# Substitutions in a minibinder against a SiaC family domain

The target is a SiaC family regulatory phosphoprotein domain-containing protein from Bacteroidota: MQTIELKATQSTPYVLLNNDGRLYLRGRSYMEDAEQFYHPILDWVSTFLQSVPAKASLTLEIEHFNSRSVRQLLRLLSLLDDYAHLHPGACTVVWEWVKGNEDQLTDGQMFQEMLPELRIQMRERENPSEEGQSMNSINGSAGRPEEEG

The starting design is a 67-residue minibinder: ERERERERERERDRRDRFRDRDFFFDKHGRYRAFRRAMMAFLRRNPGLTLEERLDAMDELWDEYMNR

This is the structural model for those sequences.
């Protein structure tokens, strides 16, 4: 199988499908036709798993998604869940979340509960943009508390 | 001509796209409520199959995101 790499866009994630079994999705997933975008990814992963690899790992770092993307992500995860049932210890799934992004953290926890046997691991990442922003006084004032009512 | 029917079909397609985009921009509260409901449901029903969990997610998503 060939390794596939897709560049991120404003609405589609970066995708890396290594033929050695190291898989990555990172970014935003709110494209109009999620089924069309994910179909070749699901096909690739399904075909790869049919080769009975000794290891398969998936790292997800998704910060935004629409309803149709959530279903496609769960279909992807279910392929790995099925494989993990047949081959204990062969799958590693990591949900990465950016420090301070509580919605992204809680999204990963929801996926953990959707697929408890897959044992999705949570991993915190440092916010890469904070390194360059900590010294800048940018006049986008964000000091107000959010109003809920 | 049948231009009215074509306009209605385009309008429905535009509405479907805007619903998904509205979720990203303004619906954090509804999405968070959906997420809480989903996790509570899973905890109350630990013996479900994956397919049953996916069906419940679809129903809850539709319920919370159509409000």
């Amino acid at each position: 199988m060939q390794t596939i790499e897709l560049k991120a866009t404003q609405s589609t994630p970066y995708v890396l499908l290594n033929n050695d079994g190291r898989l990555y999705l990172r970014g935003r997933s709110y494209m109009e036709d999620a089924e069309q975008f994910y179909h070749p990814i699901l096909d690739w992963v399904s075909t790869f798993l049919q080769s009975v690899p000794a290891k398969a790992s998936l790292t997800l770092e998704i910060e935004h998604f629409n309803s149709r993307s959530v279903r496609q992500l769960l279909r992807l995860l279910s392929l790995l869940d099925d494989y993990a049932h047949l081959h204990p210890g062969a799958c590693t799934v990591v949900w990465e979340w950016v420090k301070g992004n509580e919605d992204q953290l809680t999204d990963g926890q929801m996926f953990q509960e959707m697929l408890p046997e897959l044992r999705i691991q949570m991993r915190e990442r440092e916010n890469p943009s904070e390194e360059g922003q900590s010294m800048n006084s940018i006049n986008g004032s964000a000091g107000r508390p959010e109003e809920e009512g | 001509e049948r231009e009215r029917e074509r306009e209605r079909e385009r309008e429905r397609d535009r509405r479907d796209r805007f619903r998904d985009r509205d979720f990203f921009f303004d619906k954090h509260g509804r999405y968070r409520a959906f997420r809480r409901a989903m996790m509570a449901f899973l905890r109350r029903n630990p013996g479900l199959t994956l397919e049953e969990r996916l069906d419940a997610m679809d129903e809850l998503w539709d319920e919370y995101m159509n409000r």

The site centres on two helical stretches of the target. One, just after the loop residues Phe65 and Asn66, presents Ser67, Val70, Arg71, Leu74, Arg75 and Ser78, mainly to the binder's third helix. The other presents acidic Asp103, Asp107 and Glu113, along with Thr106, Met110 and Met114, mainly to the binder's second helix.

All structures and outcomes here are computed predictions, untested by experiment. Each variant is compared with the reference, the best design so far, and every substitution is in the binder.

## Y31R/L42F

Does Y31R/L42F weaken or strengthen association with the target? It is predicted to weaken it greatly. In the reference, binder Tyr31 rests against target Phe65 and hydrogen-bonds to Asp107, while binder Leu42 lies against Glu113 and Met114. The variant cannot be placed reliably, so its contacts are unknown. Losing the aromatic ring or crowding the leucine's space could each be responsible.

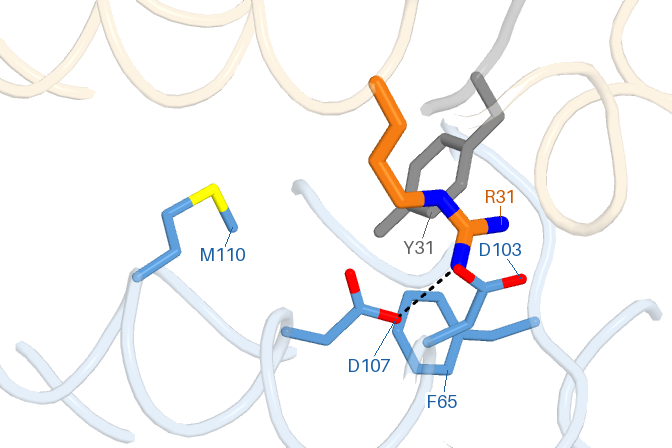
Y31R near target Phe65, Asp103, Asp107 and Met110, with the old side chain gray, the new one orange and target residues blue. Here and below, any dashes link polar atoms that lie close in one sampled model; the text follows the consensus of the predictions, so the two can differ.

## R43G/L50N

What happens to binding if we introduce R43G/L50N? Predicted binding decreases. Glycine forfeits binder Arg43's salt bridge to target Glu113, and polar Asn50 only grazes the target where leucine sat against Ser78 and Leu115. Either loss may matter, as may glycine's tendency to loosen a helix.

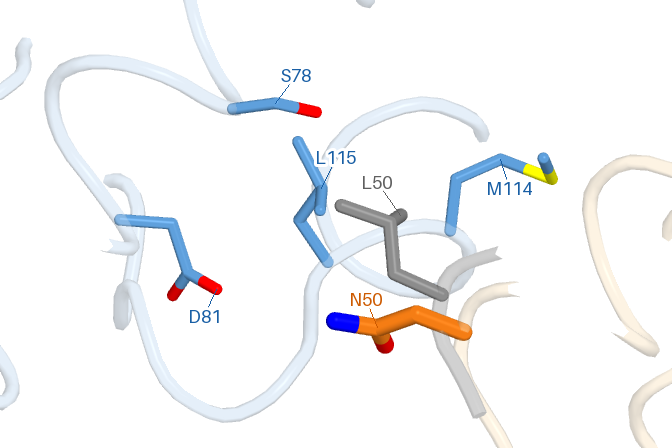
L50N beside target Ser78, Asp81, Met114 and Leu115.

## F18Y/R53K

Does F18Y/R53K leave affinity intact? No, predicted affinity actually increases. Binder position 18 makes no lasting target contact with either ring. Lys53, like the arginine, lies against target Met114 and hydrogen-bonds to its backbone. The binder moves and its Leu50 leaves target Ser78, but these contacts do not explain the gain. This variant becomes the reference.

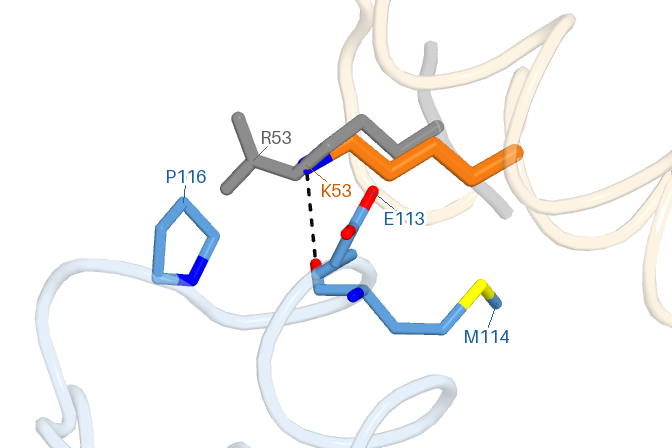
R53K beside target Glu113, Met114 and Pro116.

## D16E/D20S/H28Y

Is association weaker or stronger with D16E/D20S/H28Y? Neither, according to the prediction. Binder Glu16 loses the aspartate's hydrogen bond to target Ser67, and position 20 stays out of contact. Binder Tyr28 touches and hydrogen-bonds to target His64, whereas histidine only brushed Arg144 and Pro145. The changes may cancel or may all be minor, and the reference stays.

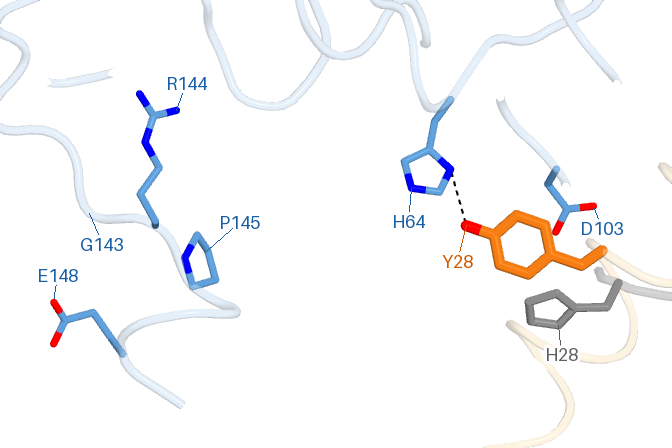
H28Y with target His64, Asp103, Arg144 and Pro145.

## K27A

Suppose we introduce K27A: how does binding respond? Predicted binding stays about the same. Alanine cannot make binder Lys27's hydrogen bond to target His64, so that bond appears dispensable. The reference keeps its lysine.

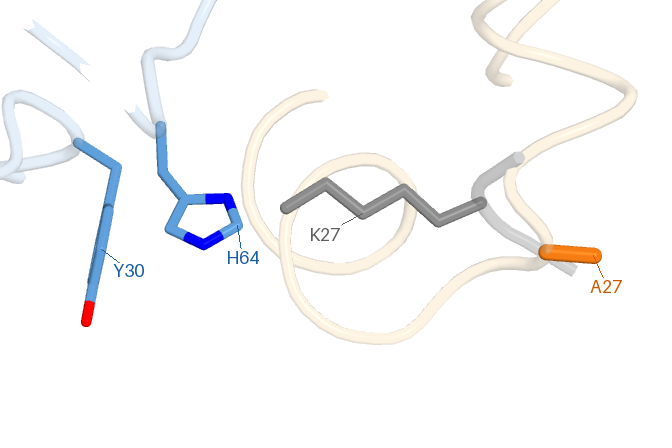
K27A near target Tyr30 and His64.

## R10T/R17H/K27Q

Is affinity preserved with R10T/R17H/K27Q? Yes, predicted affinity is essentially intact. Binder position 10 remains off the interface, His17 loses arginine's faint contact with target Glu32, and Gln27 drops the bond to target His64. These positions seem to contribute little, and the reference is unchanged.

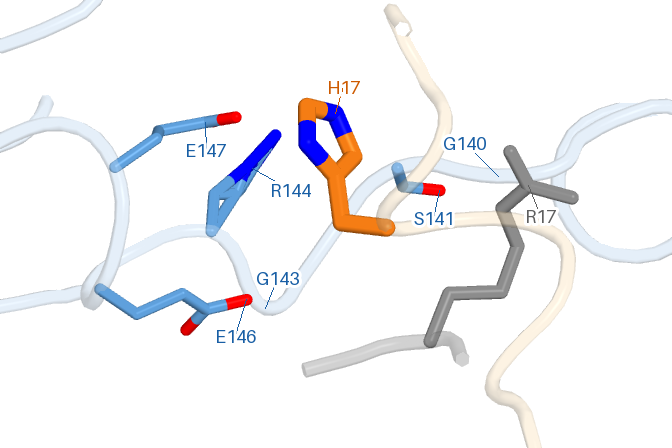
R17H near target Arg144, Glu146 and Glu147, with the old binder laid onto the new pose.

## E9Q/R35M

Does E9Q/R35M weaken or strengthen the association? It weakens it sharply in the prediction. Binder Arg35 forms salt bridges with target Asp103 and Asp107 and hydrogen-bonds to the Asp103 backbone. Methionine keeps contact with Thr106 and Met110 but supplies no charge, a plausible cause. However, binder Gln9 also loses glutamate's salt bridge to target Arg68, so the blame cannot be separated.

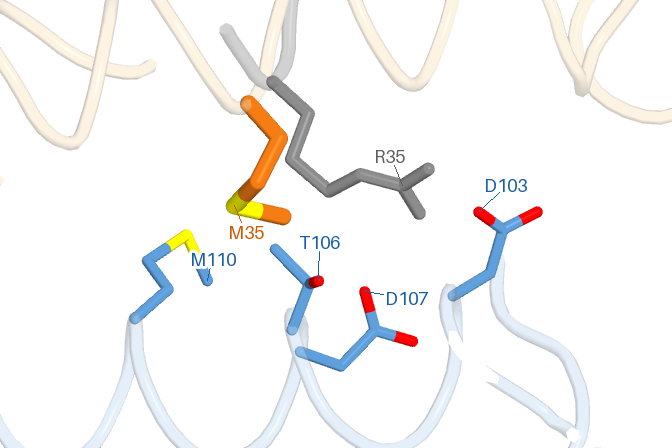
R35M among target Asp103, Thr106, Asp107 and Met110.

## F24A/H28P

What does introducing F24A/H28P do to binding? Predicted binding holds roughly steady. Binder Phe24, in a loop, has no persistent contact in the reference, and alanine merely skims target His64. Pro28 gives up a marginal contact with target Arg144 and Pro145. Proline often disrupts helices but may be tolerated this near the start of one. Neither substitution is kept.

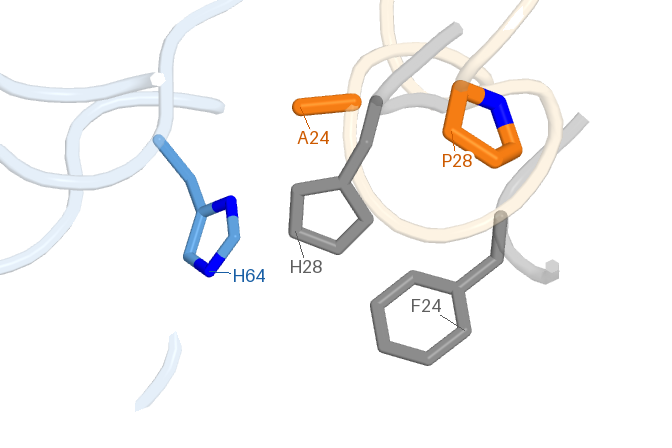
F24A/H28P near target His64, with the old binder laid onto the new pose.

## R32H/R35Q

Does R32H/R35Q leave affinity intact? No, predicted affinity drops. Binder His32 hydrogen-bonds to target Asp103, and Gln35 to Asp107 and the Asp103 backbone, but both arginines' salt bridges are gone. Hydrogen bonds seem only a partial replacement for positive charge at this acidic patch.

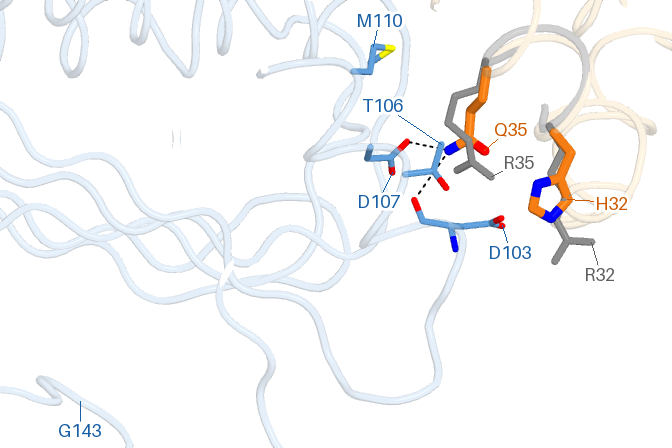
R32H/R35Q facing target Asp103, Thr106, Asp107 and Met110.

## L54A

Does L54A loosen or tighten the association? It is predicted to do neither. Binder Leu54 touches target Arg71 and Leu74; alanine retains only Arg71, adding a hydrogen bond through its own backbone. As the binder resettles, its Leu50 reaches target Ser78 and its Met57 reaches Met114, perhaps compensating. The reference keeps Leu54.

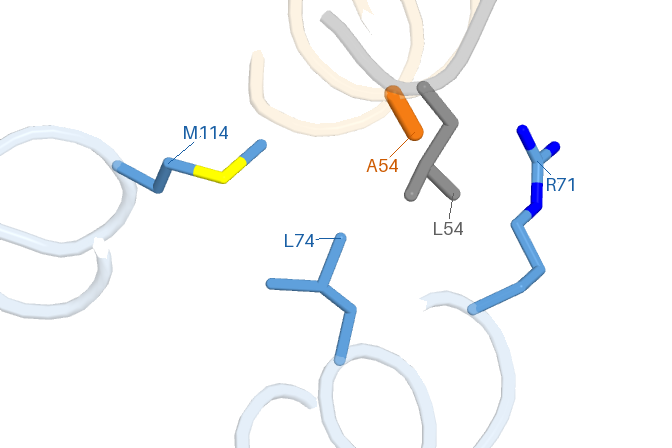
L54A beside target Arg71, Leu74 and Met114.

## R12S/R35E

If we introduce R12S/R35E, what happens to binding? Predicted binding falls steeply. Binder position 12 has no regular target contact before or after. Glu35 still touches target Thr106 and hydrogen-bonds to the Asp107 backbone, but replaces the salt bridges with a negative charge beside Asp107. That reversal is the likely cause.

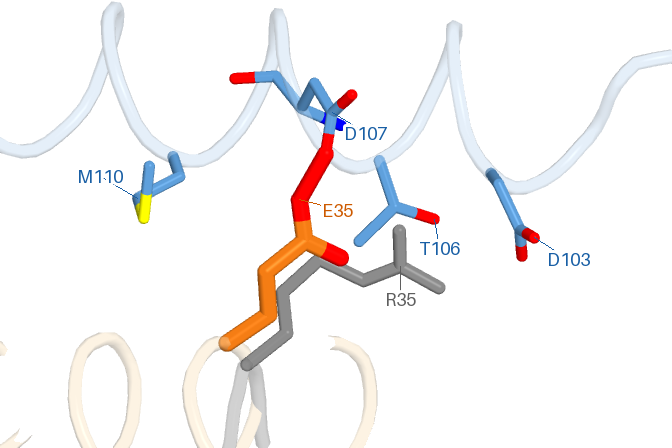
R35E among target Asp103, Thr106, Asp107 and Met110.

## M57N

Does affinity stay intact with M57N? No, predicted affinity declines. Binder Met57 lies against target Val70. Asparagine keeps that contact and adds a hydrogen bond to Ser67 as the binder moves. With these neighbours, the new bond may not repay the loss of nonpolar surface.

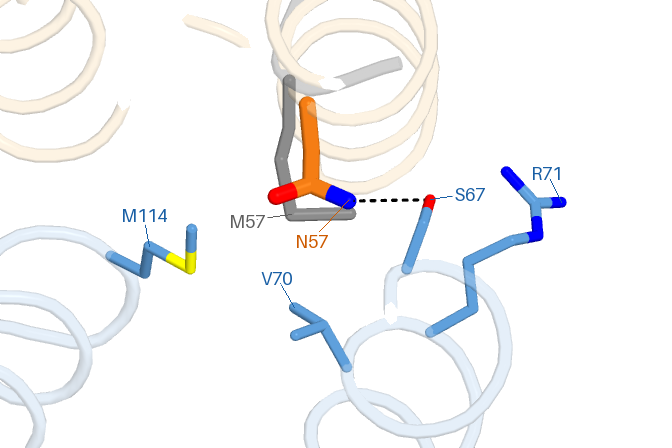
M57N near target Ser67, Val70, Arg71 and Met114.

## R2N/L54A/D58E

Does R2N/L54A/D58E weaken or strengthen the association? It is predicted to strengthen it. Binder position 2 stays off the interface. Ala54 touches target Arg71 but no longer Leu74, and Glu58 preserves aspartate's salt bridge to Arg71. Binder Leu50 now settles against target Leu74, Arg75 and Ser78.

A smaller residue at 54 and a longer acid at 58 may together seat the third helix better. L54A alone was neutral, and no single substitution can be credited. This variant becomes the reference.

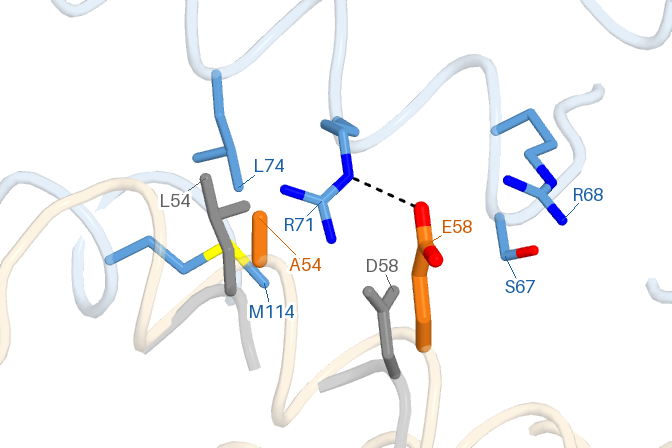
L54A/D58E with target Ser67, Arg71, Leu74 and Met114.

## F34Y

What becomes of binding when we introduce F34Y? Predicted binding decreases greatly. Binder Phe34 rests against target Met110, whereas tyrosine only grazes Ser67. Other nonpolar contacts vanish too: binder Tyr31 with target Phe65, Met38 with Met114, and Leu50 with Leu74. The added hydroxyl probably fits this greasy environment poorly and displaces the binder.

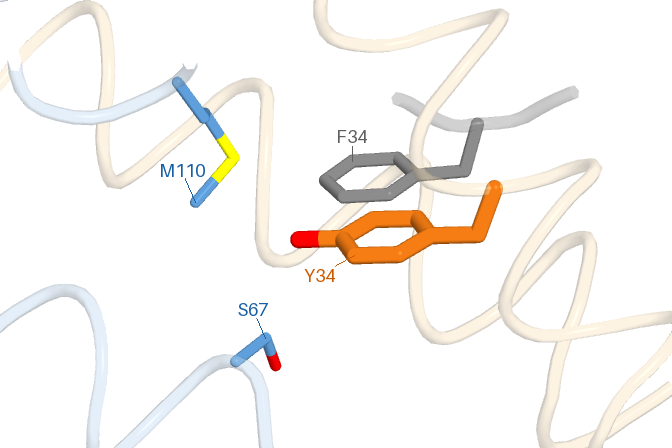
F34Y near target Ser67 and Met110.

## F24M/R35A

Is affinity retained with F24M/R35A? No, predicted affinity drops sharply. Binder position 24 loses only a glancing contact with target Glu147. Ala35 hardly reaches target Thr106 and abandons both aspartates, while binder Arg32 loses its own salt bridge to Asp103. Removing Arg35 again looks like the main cost.

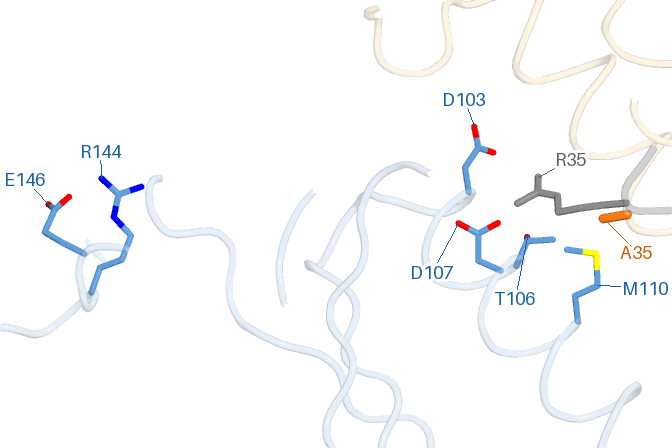
R35A among target Asp103, Thr106, Asp107 and Met110.

## F25R/H28R/Y31Q

Is association weaker or stronger with F25R/H28R/Y31Q? It is predicted to be much weaker. Binder position 25 remains out of contact, and Arg28 gains a salt bridge to target Asp103. Gln31, however, scarcely meets target Asp107, losing tyrosine's hydrogen bond to it and the ring's contact with Phe65. Together with the Y31R/L42F result, this suggests that Tyr31 matters, though neither variant isolates it.

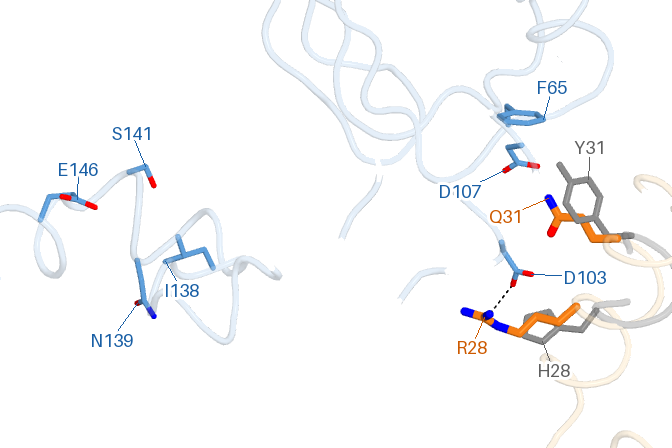
H28R/Y31Q near target Phe65, Asp103 and Asp107.

## M57N with Ala54 and Glu58

What happens to binding if we introduce M57N into the present reference? Predicted binding increases. Here binder Met57 touches target Ser67 and Val70, whereas asparagine touches Val70 and Met114. Binder Glu58 gains contact with Ser67, although Tyr31 leaves target Phe65 and Phe34 leaves Met110.

The same substitution was unfavorable before R2N/L54A/D58E, so its effect depends on context. Perhaps the shorter side chain suits the reseated helix, but the contacts do not settle this. The variant becomes the reference.

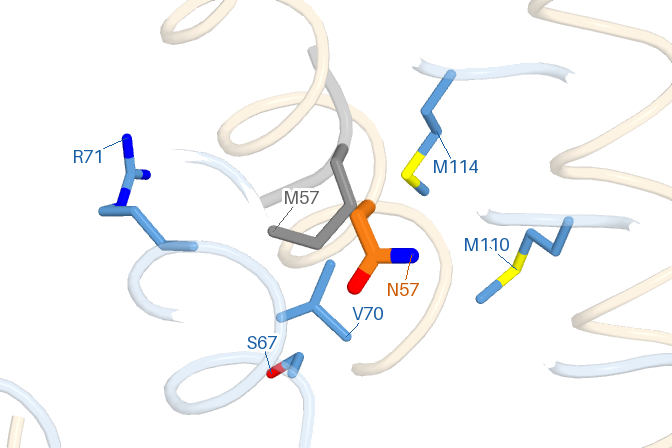
M57N with target Ser67, Val70, Met110 and Met114.

## What the target wants from a binder

The best design carries R2N/F18Y/R53K/L54A/M57N/D58E, has a confidently modelled interface and is predicted to bind far better than the start: ENERERERERERDRRDRYRDRDFFFDKHGRYRAFRRAMMAFLRRNPGLTLEEKADANEELWDEYMNR

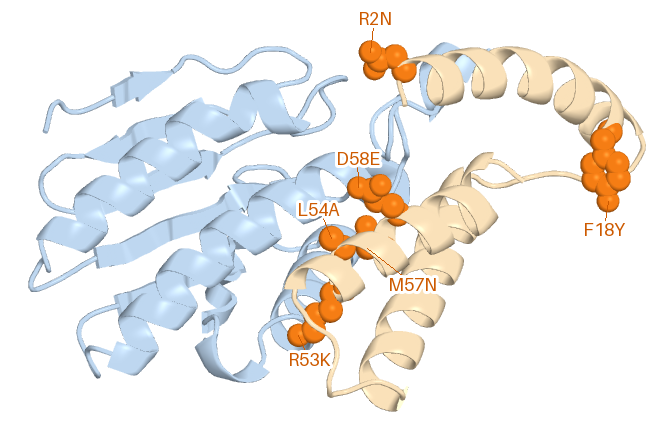
The final complex, with the target pale blue, the binder pale orange and side chains that differ from the start as orange spheres.

On the binder's second helix, the predictions favor positive charge facing the target's acids: above all Arg35 at Asp103 and Asp107, supported by Arg32 at Asp103 and Arg43 at Glu113. They favor Tyr31 for its contact and hydrogen bond with Asp107, and phenylalanine over tyrosine at 34. Binder Met38, Met39 and Leu42 provide nonpolar cover around target Met110 and Met114, though their individual contributions are untested.

On the third helix, they favor nonpolar Leu50 against target Leu74, Arg75 and Ser78, and Lys53 at the Met114 backbone. Acidic Glu51, Asp55 and Glu58 pair with target Arg71, Glu51 also reaches Arg75, and binder Trp61 lies against Asn66 and Ser67. Compact Ala54 and Asn57 are favored in combination with Glu58, rather than as lone substitutions.

The predictions argue against neutral or acidic residues at binder position 35, a hydroxyl at 34, loss of the tyrosine at 31, and stripping Arg43 and Leu50 together. Binder positions 24, 27 and 28, at the edge of the site, appear much more forgiving.